The site on this target, a DUF4926 domain-containing protein from Streptomyces, posed a problem of mixed chemistry. Much of it was hydrophobic, but an arginine and exposed backbone groups lay among the nonpolar side chains. A binder had to cover the greasy surface while replacing the hydrogen bonds those polar groups would otherwise make with water.

Target sequence: MAYTPAPGDRILVRRTPSIHGGTGTMTGLVLDVLTIGGVDGILHFKCDQGGTVYLATTEQMAEIGITQTIEREPAA

Starting binder, a 113-residue nanobody: DVQLQASGGGSVQAGGSLRLSCVASQNISDFFRVGWYRQVPGSQRERVALILEGYTKYAGSVEGRFTISRDNAKNSIYLQMNNLKPEDSAVYYCRAASRGDYWGQGTQVTVSS

In silico complex, binder last:
Amino acid sequence: MAYTPAPGDRILVRRTPSIHGGTGTMTGLVLDVLTIGGVDGILHFKCDQGGTVYLATTEQMAEIGITQTIEREPAA
Amino acid sequence: DVQLQASGGGSVQAGGSLRLSCVASQNISDFFRVGWYRQVPGSQRERVALILEGYTKYAGSVEGRFTISRDNAKNSIYLQMNNLKPEDSAVYYCRAASRGDYWGQGTQVTVSS
Repeated sequence: MAYTPAPGDRILVRRTPSIHGGTGTMTGLVLDVLTIGGVDGILHFKCDQGGTVYLATTEQMAEIGITQTIEREPAA
Repeated sequence: DVQLQASGGGSVQAGGSLRLSCVASQNISDFFRVGWYRQVPGSQRERVALILEGYTKYAGSVEGRFTISRDNAKNSIYLQMNNLKPEDSAVYYCRAASRGDYWGQGTQVTVSS
């Protein structure tokens, strides 16, 4: 069953390749789920490794050759 | 709303260079998606260059010749176009997205042989 992020969720985002090559990861809090320019599922996301950003959808990343996965953050 | 003003177009001979600028009416540091598109009469608007969350992507026909960049301090998005060819002639539009999705009004580029 595919996971759909919701406000209040903590998530783990993986991107392959990352900007620096290899697999990149980010963790953080979903603040909101938005529609921007007719695209559903863009996340307002408080990134632990940075500031608050808009996170593109998996489909948007796929269009530029980046594999993105989003999962609920594993328990410590 | 954010207004985008594109400029820097003009006429140039093949092999020449141009630098397009797109100035936003407000801070762009939270824009996660910025790009340049072009359109010739009778054709669909095509994406030329994109920055998506720090990743860059170019249309195959311009890769190696065009460079997209942004300067958040100047609220600006740029397209450096080198080694221009007649087939690069088009109206060029900038696009930027944050909570909203915005388009510039376009700037004409004409490349003659």

Residues are numbered sequentially along each chain, without an antibody numbering scheme. All structures and binding outcomes here were computed, and none was measured.

The nanobody's CDR2 loop lay against the target's helical Gln60, Met61 and Ile64, and reached its Arg15 and the loop from Pro17 to Ile19. CDR1 and CDR3 met strands bearing target Leu34, Ile36, Ile42 and Tyr54. Each mutant below carried three changes to the binder and was compared with the reference, the best design up to that point, initially the starting nanobody.

## Mutant 1

The first changes were D30F, G54E and Y55D. Binder Asp30 in CDR1 had rested on target Tyr54, and in CDR2 binder Gly54 had grazed target Ile19. Binder Tyr55 had packed against target Arg15, Ser18, Ile19, Met61, Ile64 and Ile66, and hydrogen-bonded to the target backbone at Pro17.

Per the model, these changes probably lowered affinity greatly. No reliable pose emerged, perhaps because carboxylates are costly to bury among nonpolar side chains.

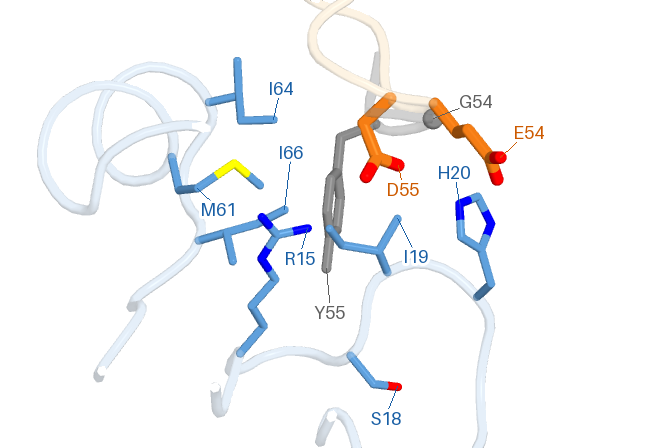
Y55D and G54E near target Arg15, Ile19 and Met61, with old side chains gray, new ones orange and target residues blue. Throughout, dashed lines are the polar contacts of just the one model drawn; the text goes by what most predictions agree on, which may be fewer bonds.

## Mutant 2

Y55S came with R99P and D101S in CDR3, where binder Arg99 had leaned on target Leu34 and Tyr54, and binder Asp101 on target Gly37.

The changes left the nanobody a far weaker predicted binder, with no trustworthy placement. Serine kept a hydroxyl but lacked the ring's reach, and proline may have distorted CDR3.

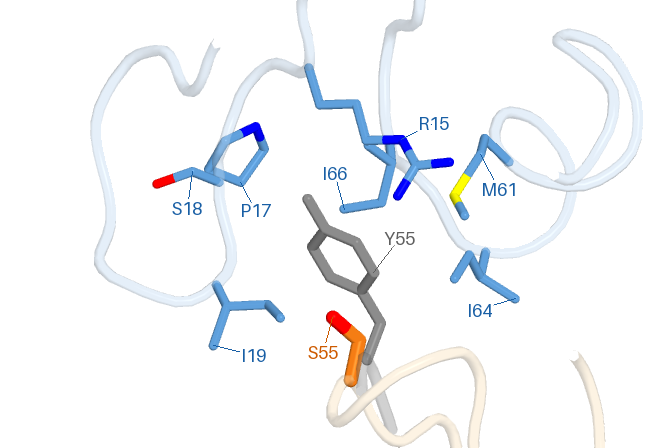
Y55S, overlaid on the reference pose, among target Arg15, Pro17, Ile19 and Met61.

## Mutant 3

Next came L52F, K57R and G100K. In CDR2, binder Leu52 had nestled against target Ala56, Gln60, Met61 and Ile64, and binder Lys57 against that same isoleucine. Binder Gly100 in CDR3 had brushed target Ile36.

Were the binder to take these on, the expected result would be a large loss of binding. Phe52 kept leucine's partners and Arg57 added a hydrogen bond to the backbone of target Ile64. However, binder Phe32 lost target Ala56 and binder Glu53 lost target Met61, suggesting that the bulkier ring displaced its neighbours.

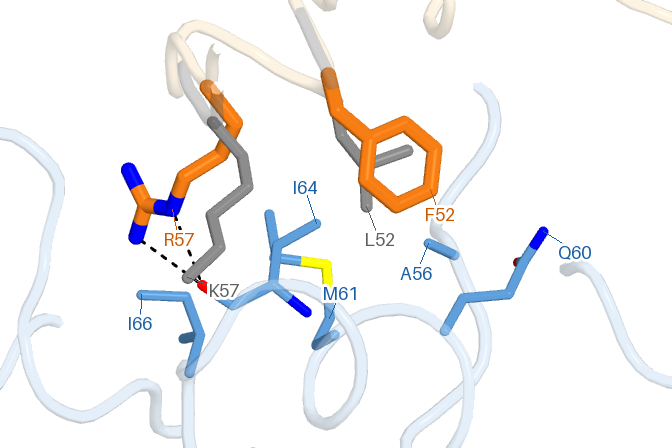
L52F and K57R beside target Ala56, Gln60, Met61 and Ile64.

## Mutant 4

L52I and K57L altered the same helix-facing pair, while S98T replaced a CDR3 serine that had sat against target Tyr54.

The computed consequence for complex formation was a large loss. Leu57 still met target Ile64, but Ile52 let go of target Gln60 and Met61, and Thr98 barely reached target Tyr54. Binder Tyr55 gained a hydrogen bond to the backbone of target Ile19, while binder Asp30 and Glu53 lost packing. Side chains branching close to the backbone may have fitted poorly.

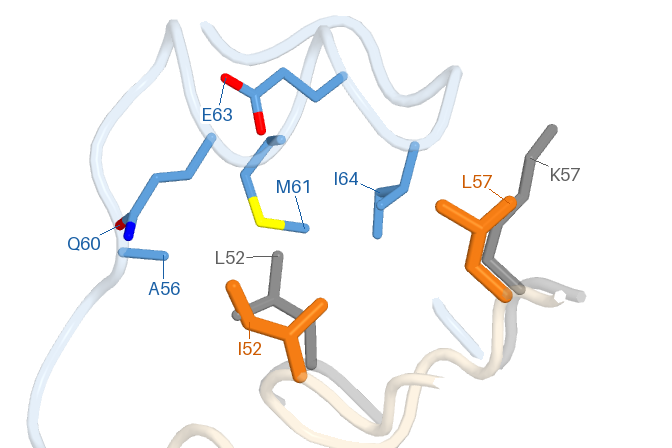
L52I and K57L near target Gln60, Met61 and Ile64.

## Mutant 5

This mutant combined E53W, Y55I and G100I. Binder Glu53, in CDR2, had formed a salt bridge with target Arg15, packed on target Leu55 and Met61, and hydrogen-bonded to the backbone of target Ala56.

The model pointed to sharply lower affinity and found no convincing pose. Tryptophan could not pair with the arginine's charge, and isoleucine lacked tyrosine's hydroxyl, so hydrophobic bulk may have come at the expense of polar partners.

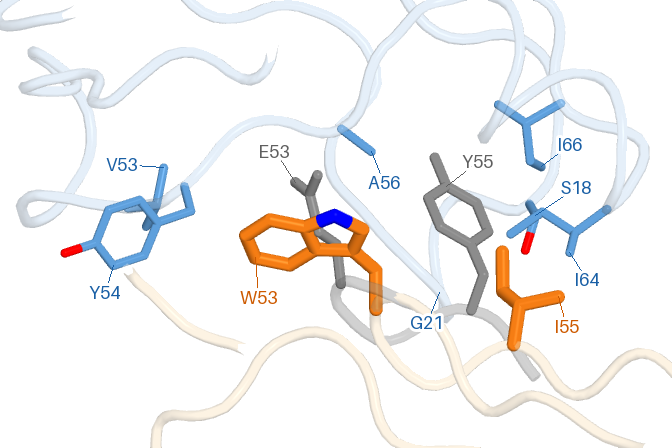
E53W and Y55I with target Ser18, Tyr54, Ala56 and Ile64.

## Mutant 6

L50I, L52V and Y55V all fell in CDR2. Binder Leu50 had only skimmed target Ile64, whereas the other two residues had packed closely on the target helix.

The trio made for a much weaker binder in the prediction, and its position was uncertain. The short valines probably left hydrophobic surface uncovered.

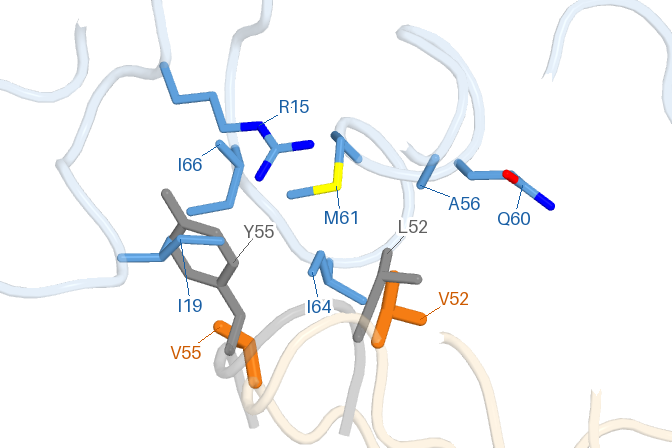
Y55V and L52V facing target Arg15, Ile19, Met61 and Ile64.

## Mutant 7

L52M, G54S and K57R changed two residues on the target helix and the glycine beside target Ile19.

Adopting them was predicted to weaken binding. Met52 preserved leucine's contacts, and Arg57 again bonded to the backbone of target Ile64. Yet binder Tyr55, though unchanged, lost target Ser18 and its hydrogen bond to target Pro17. Replacing the flexible glycine next door may have shifted it.

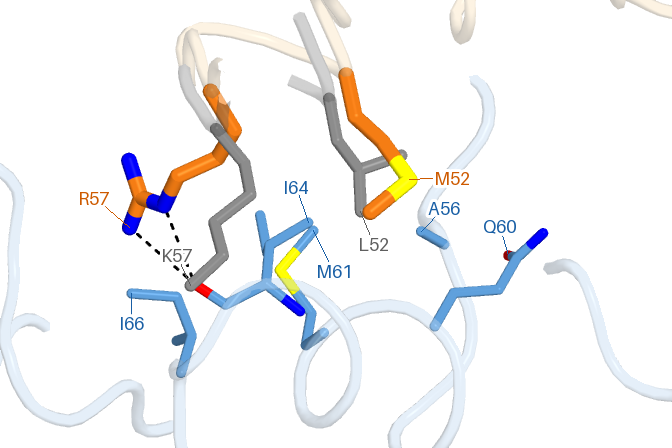
L52M and K57R against target Ala56, Gln60, Met61 and Ile64.

## Mutant 8

Y55S returned with R99G and D101T, at the CDR3 positions touching target Leu34, Tyr54 and Gly37.

For the modelled complex this meant a severe loss, with no dependable pose. Stripping large side chains from two loops plausibly removed too much contact surface.

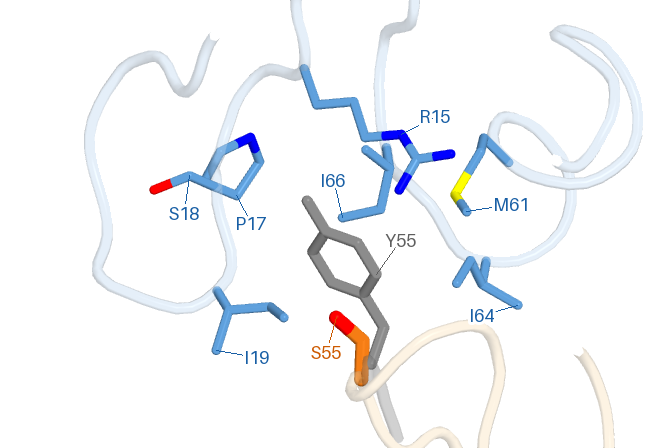
Y55S superimposed on the reference pose near target Arg15, Ser18, Ile19 and Ile66.

## Mutant 9

Y55T, K57Y and G100M replaced the tyrosine reaching target Pro17, the lysine on target Ile64 and the glycine near target Ile36.

According to the model, affinity probably fell steeply, and no pose was credible. A tyrosine two positions along apparently could not stand in for the original.

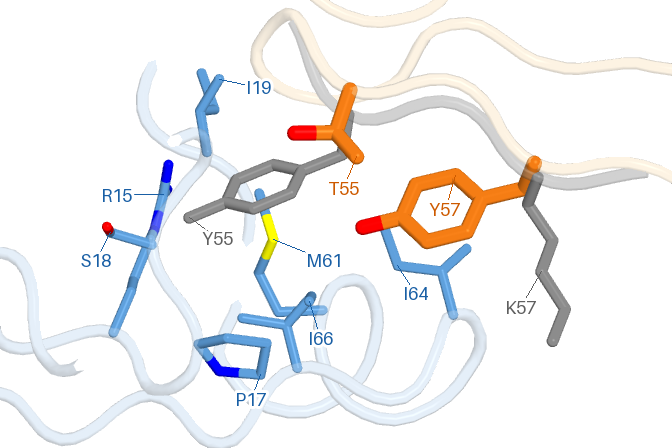
Y55T and K57Y, laid onto the reference pose, near target Pro17, Met61 and Ile64.

## Mutant 10

G54S and Y55R changed the pair next to target Ile19, and A97Y enlarged a CDR3 alanine that had just touched target Ile36.

These left a far poorer predicted binder that could not be placed with confidence. Arginine had the length to fill the tyrosine's space, but may have been repelled by target Arg15.

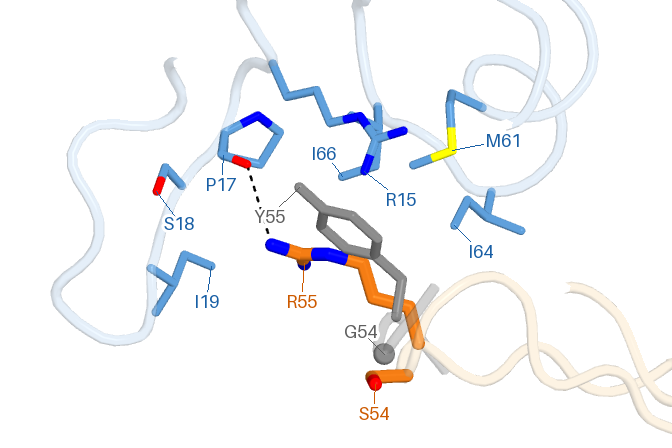
Y55R and G54S near target Arg15, Pro17, Ile19 and Met61.

## Mutant 11

E53D, Y55D and D101S altered both binder partners of target Arg15 and the aspartate on target Gly37.

With these changes, binding would be expected to drop heavily. No reliable pose was found, suggesting that negative charge near the arginine could not substitute for reach and packing.

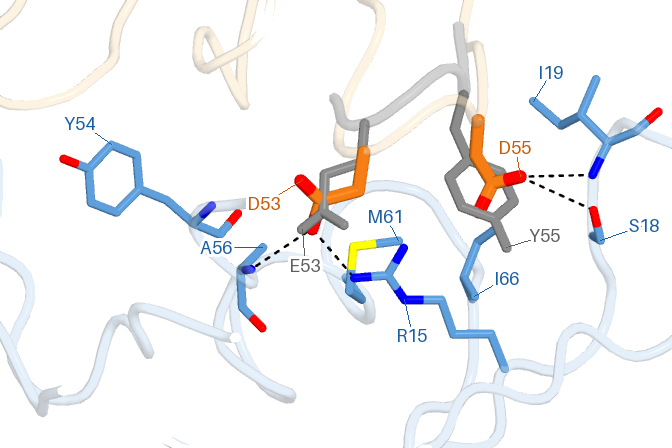
Y55D and E53D with target Arg15, Ile19, Ala56 and Met61.

## Mutant 12

R33Q, K57F and A97S followed. Binder Arg33 in CDR1 had lightly touched target Gln60, binder Lys57 had lain on target Ile64, and binder Ala97 had grazed target Ile36.

The predicted effect on complex formation was a gain, and this mutant became the reference with all three changes. The new residues kept the same partners. Binder Arg47, in the framework, gained a salt bridge to target Glu63, while binder Asp30 loosened from target Tyr54 and binder Phe32 from target Ala56. Phenylalanine may have suited the isoleucine better than lysine did, but no single change could be credited.

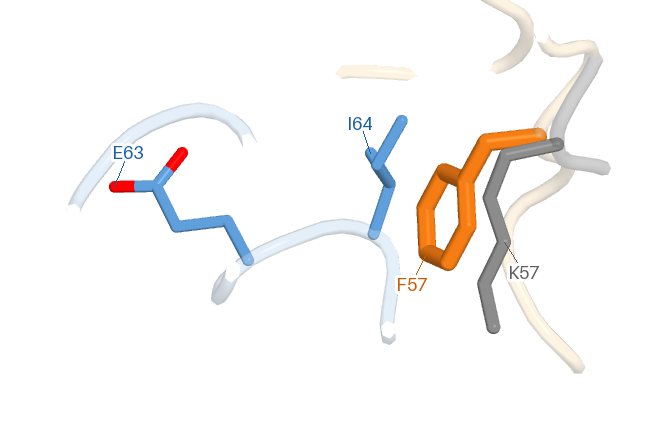
K57F beside target Glu63 and Ile64.

## Mutant 13

D30F, E53W and R95Q were made on the new reference. Binder Asp30 and Arg95 had been marginal contacts of target Tyr54 and Gly37, while binder Glu53 had bridged to target Arg15.

Per the model, affinity probably dropped a long way. There was no confident placement even with binder Tyr55 intact, perhaps because tryptophan crowded the polar niche beside the arginine.

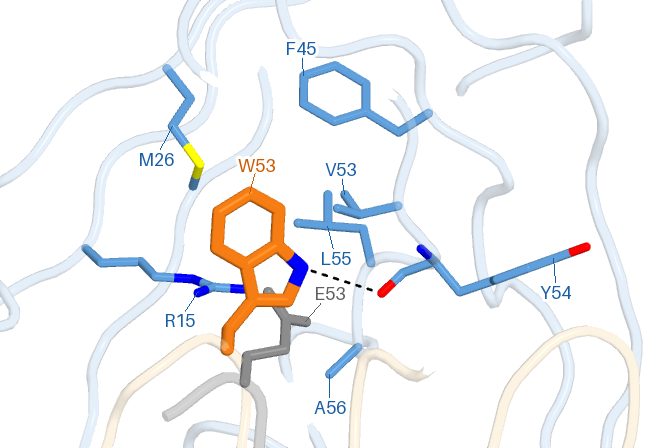
E53W amid target Arg15, Phe45, Tyr54, Leu55 and Ala56.

## Mutant 14

L52I and Y55S, both on the target helix, were joined by R99G. In this reference, binder Arg99 had formed a salt bridge with target Asp32 as well as packing on target Leu34 and Tyr54.

The combination yielded a much weaker predicted binder without a settled pose. It probably sacrificed packing and charge pairing together.

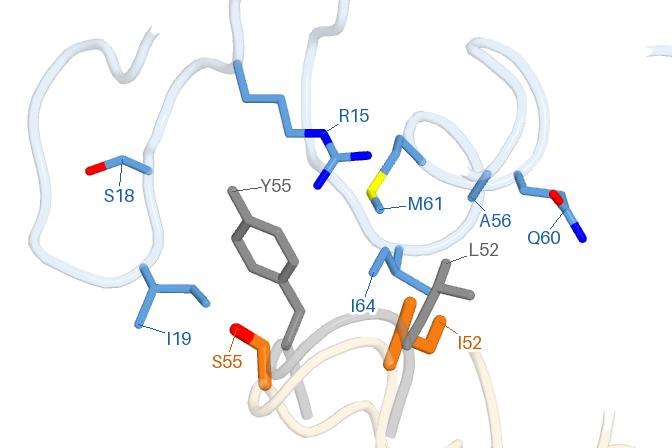
Y55S and L52I, placed on the reference pose, near target Arg15, Ile19, Met61 and Ile64.

## Mutant 15

The changes were F32N, G100R and D101E. Binder Phe32 in CDR1 had covered target Ile36, Ile42 and Tyr54, while the CDR3 pair had sat by target Ile36 and Gly37.

Taking them on would bring a large predicted loss. The CDR3 contacts stayed similar. Asn32 still touched target Tyr54 and hydrogen-bonded to its backbone, but abandoned both isoleucines. That bond seemingly could not repay the lost hydrophobic burial.

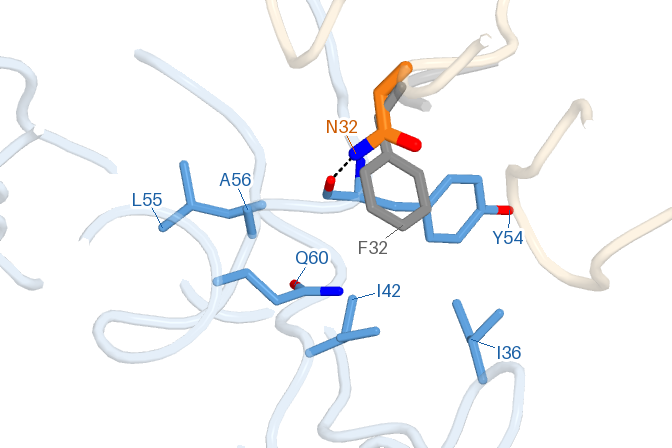
F32N against target Ile36, Ile42 and Tyr54.

## Mutant 16

E53N, F57R and G100F replaced the glutamate paired with target Arg15, the phenylalanine on target Ile64 and the glycine near target Ile36.

The computed consequence was stronger binding, and all three changes passed into the reference. Asn53 hydrogen-bonded to target Arg15 and the backbone of target Tyr54 and Ala56, and packed on the arginine and target Met61. Arg57 both packed on target Ile64 and bonded to its backbone, while Phe100 barely met the target. Binder Phe32 regained target Ala56, although the salt bridges from binder Arg47 and Arg99 disappeared.

An amide can both donate and accept hydrogen bonds, which may have suited this niche. Its contribution was not isolated, however, and Arg57 had also appeared in weaker mutants.

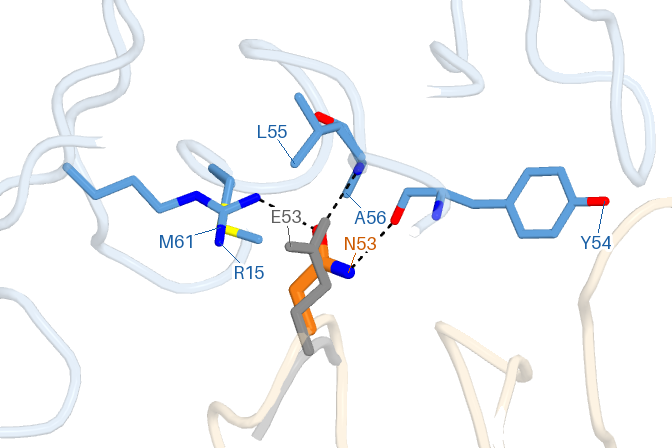
E53N among target Arg15, Tyr54, Ala56 and Met61.

## Mutant 17

Q33R and N53E restored starting residues beside target Gln60 and Arg15, and L52I altered the leucine on the target helix.

The model indicated that affinity probably declined. Arg33 stayed peripheral. Glu53 recovered the salt bridge but lacked asparagine's packing and its bond to the backbone of target Tyr54. Ile52 held only target Met61, and binder Phe32 lost target Ala56. Looser packing may have outweighed the charge pair.

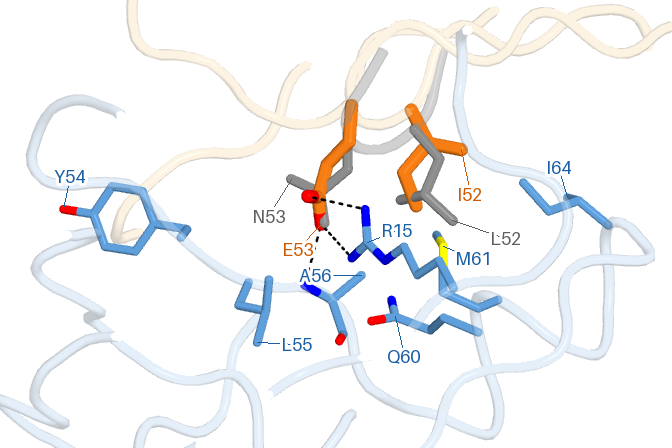
N53E and L52I near target Arg15, Ala56, Met61 and Ile64.

## Mutant 18

N53E, Y55H and D101S again changed the binder's partners for target Arg15 and Gly37.

They left the nanobody a far weaker binder in the model. His55 retained much of tyrosine's packing but lost target Arg15 and the bond to target Pro17, probably because it was too short. Ser101 made only glancing contact. The salt bridge from Glu53 and a new hydrogen bond between binder Gln33 and target Gln60 did not compensate.

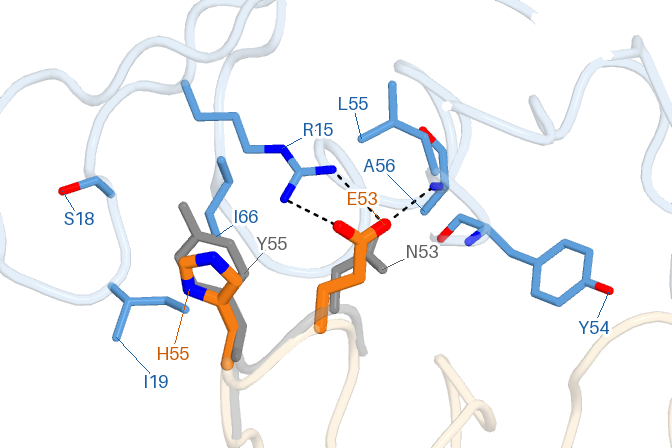
Y55H and N53E with target Arg15, Ser18, Ile19 and Ala56.

## Mutant 19

F32Y, L52R and Y55R replaced the ring over target Ile36 and Ile42 and two residues packed against target Met61 and Ile64.

Were these adopted, predicted binding would suffer greatly. No trustworthy pose remained, plausibly because two positive charges faced nonpolar surface near target Arg15.

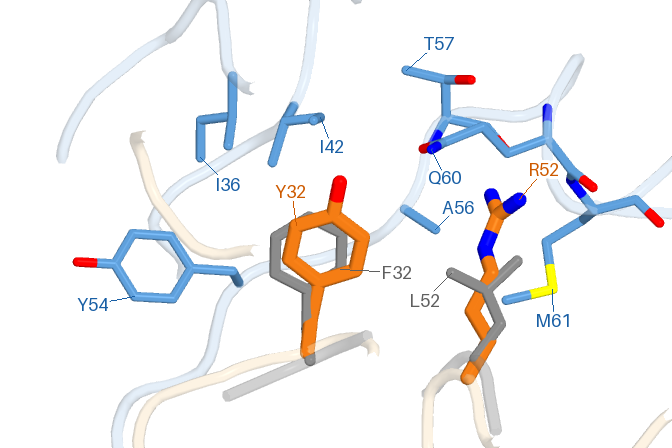
F32Y and L52R, overlaid on the reference pose, near target Ile36, Ile42, Ala56 and Met61.

## What the predictions favored

The best design was mutant 16, which differed from the start by R33Q, E53N, K57R, A97S and G100F. It was predicted to bind better than the starting nanobody, and its interface was modelled confidently.

Final sequence: DVQLQASGGGSVQAGGSLRLSCVASQNISDFFQVGWYRQVPGSQRERVALILNGYTRYAGSVEGRFTISRDNAKNSIYLQMNNLKPEDSAVYYCRASSRFDYWGQGTQVTVSS

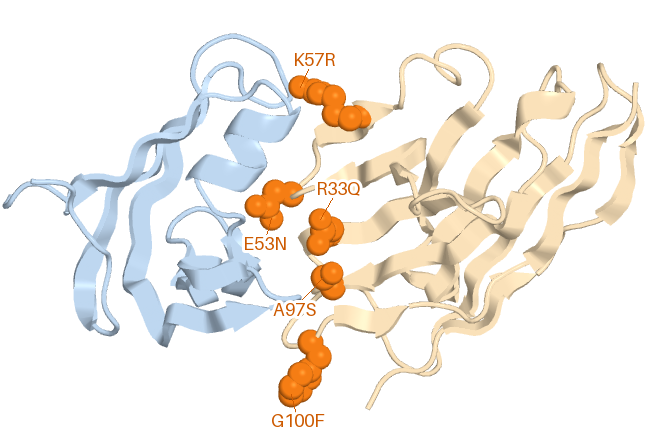
The final complex, with the target pale blue, the binder pale orange and side chains differing from the start as orange spheres.

Because changes always came together, preferences at single positions remain inferences. The predictions favored an interface centred on CDR2. Binder position 55 called for tyrosine, covering the hydrophobic patch while reaching the backbone of target Pro17, and every mutant lacking it fared far worse. Leucine at 52 fitted the target helix, and phenylalanine at 32 covered target Ile36 and Ile42.

Position 53 suited a modest polar side chain, asparagine in the best design, that could engage target Arg15 and nearby backbone. Position 57 accommodated long or aromatic residues on target Ile64, with arginine adding a backbone bond. Binder Ser98, Arg99 and Asp101 supplied supporting contacts with target Tyr54, Leu34 and Gly37.

The predictions argued against shrinking or charging the residues at 32, 52 and 55, placing tryptophan at 53, replacing binder Gly54, or giving up close packing for an extra hydrogen bond or salt bridge.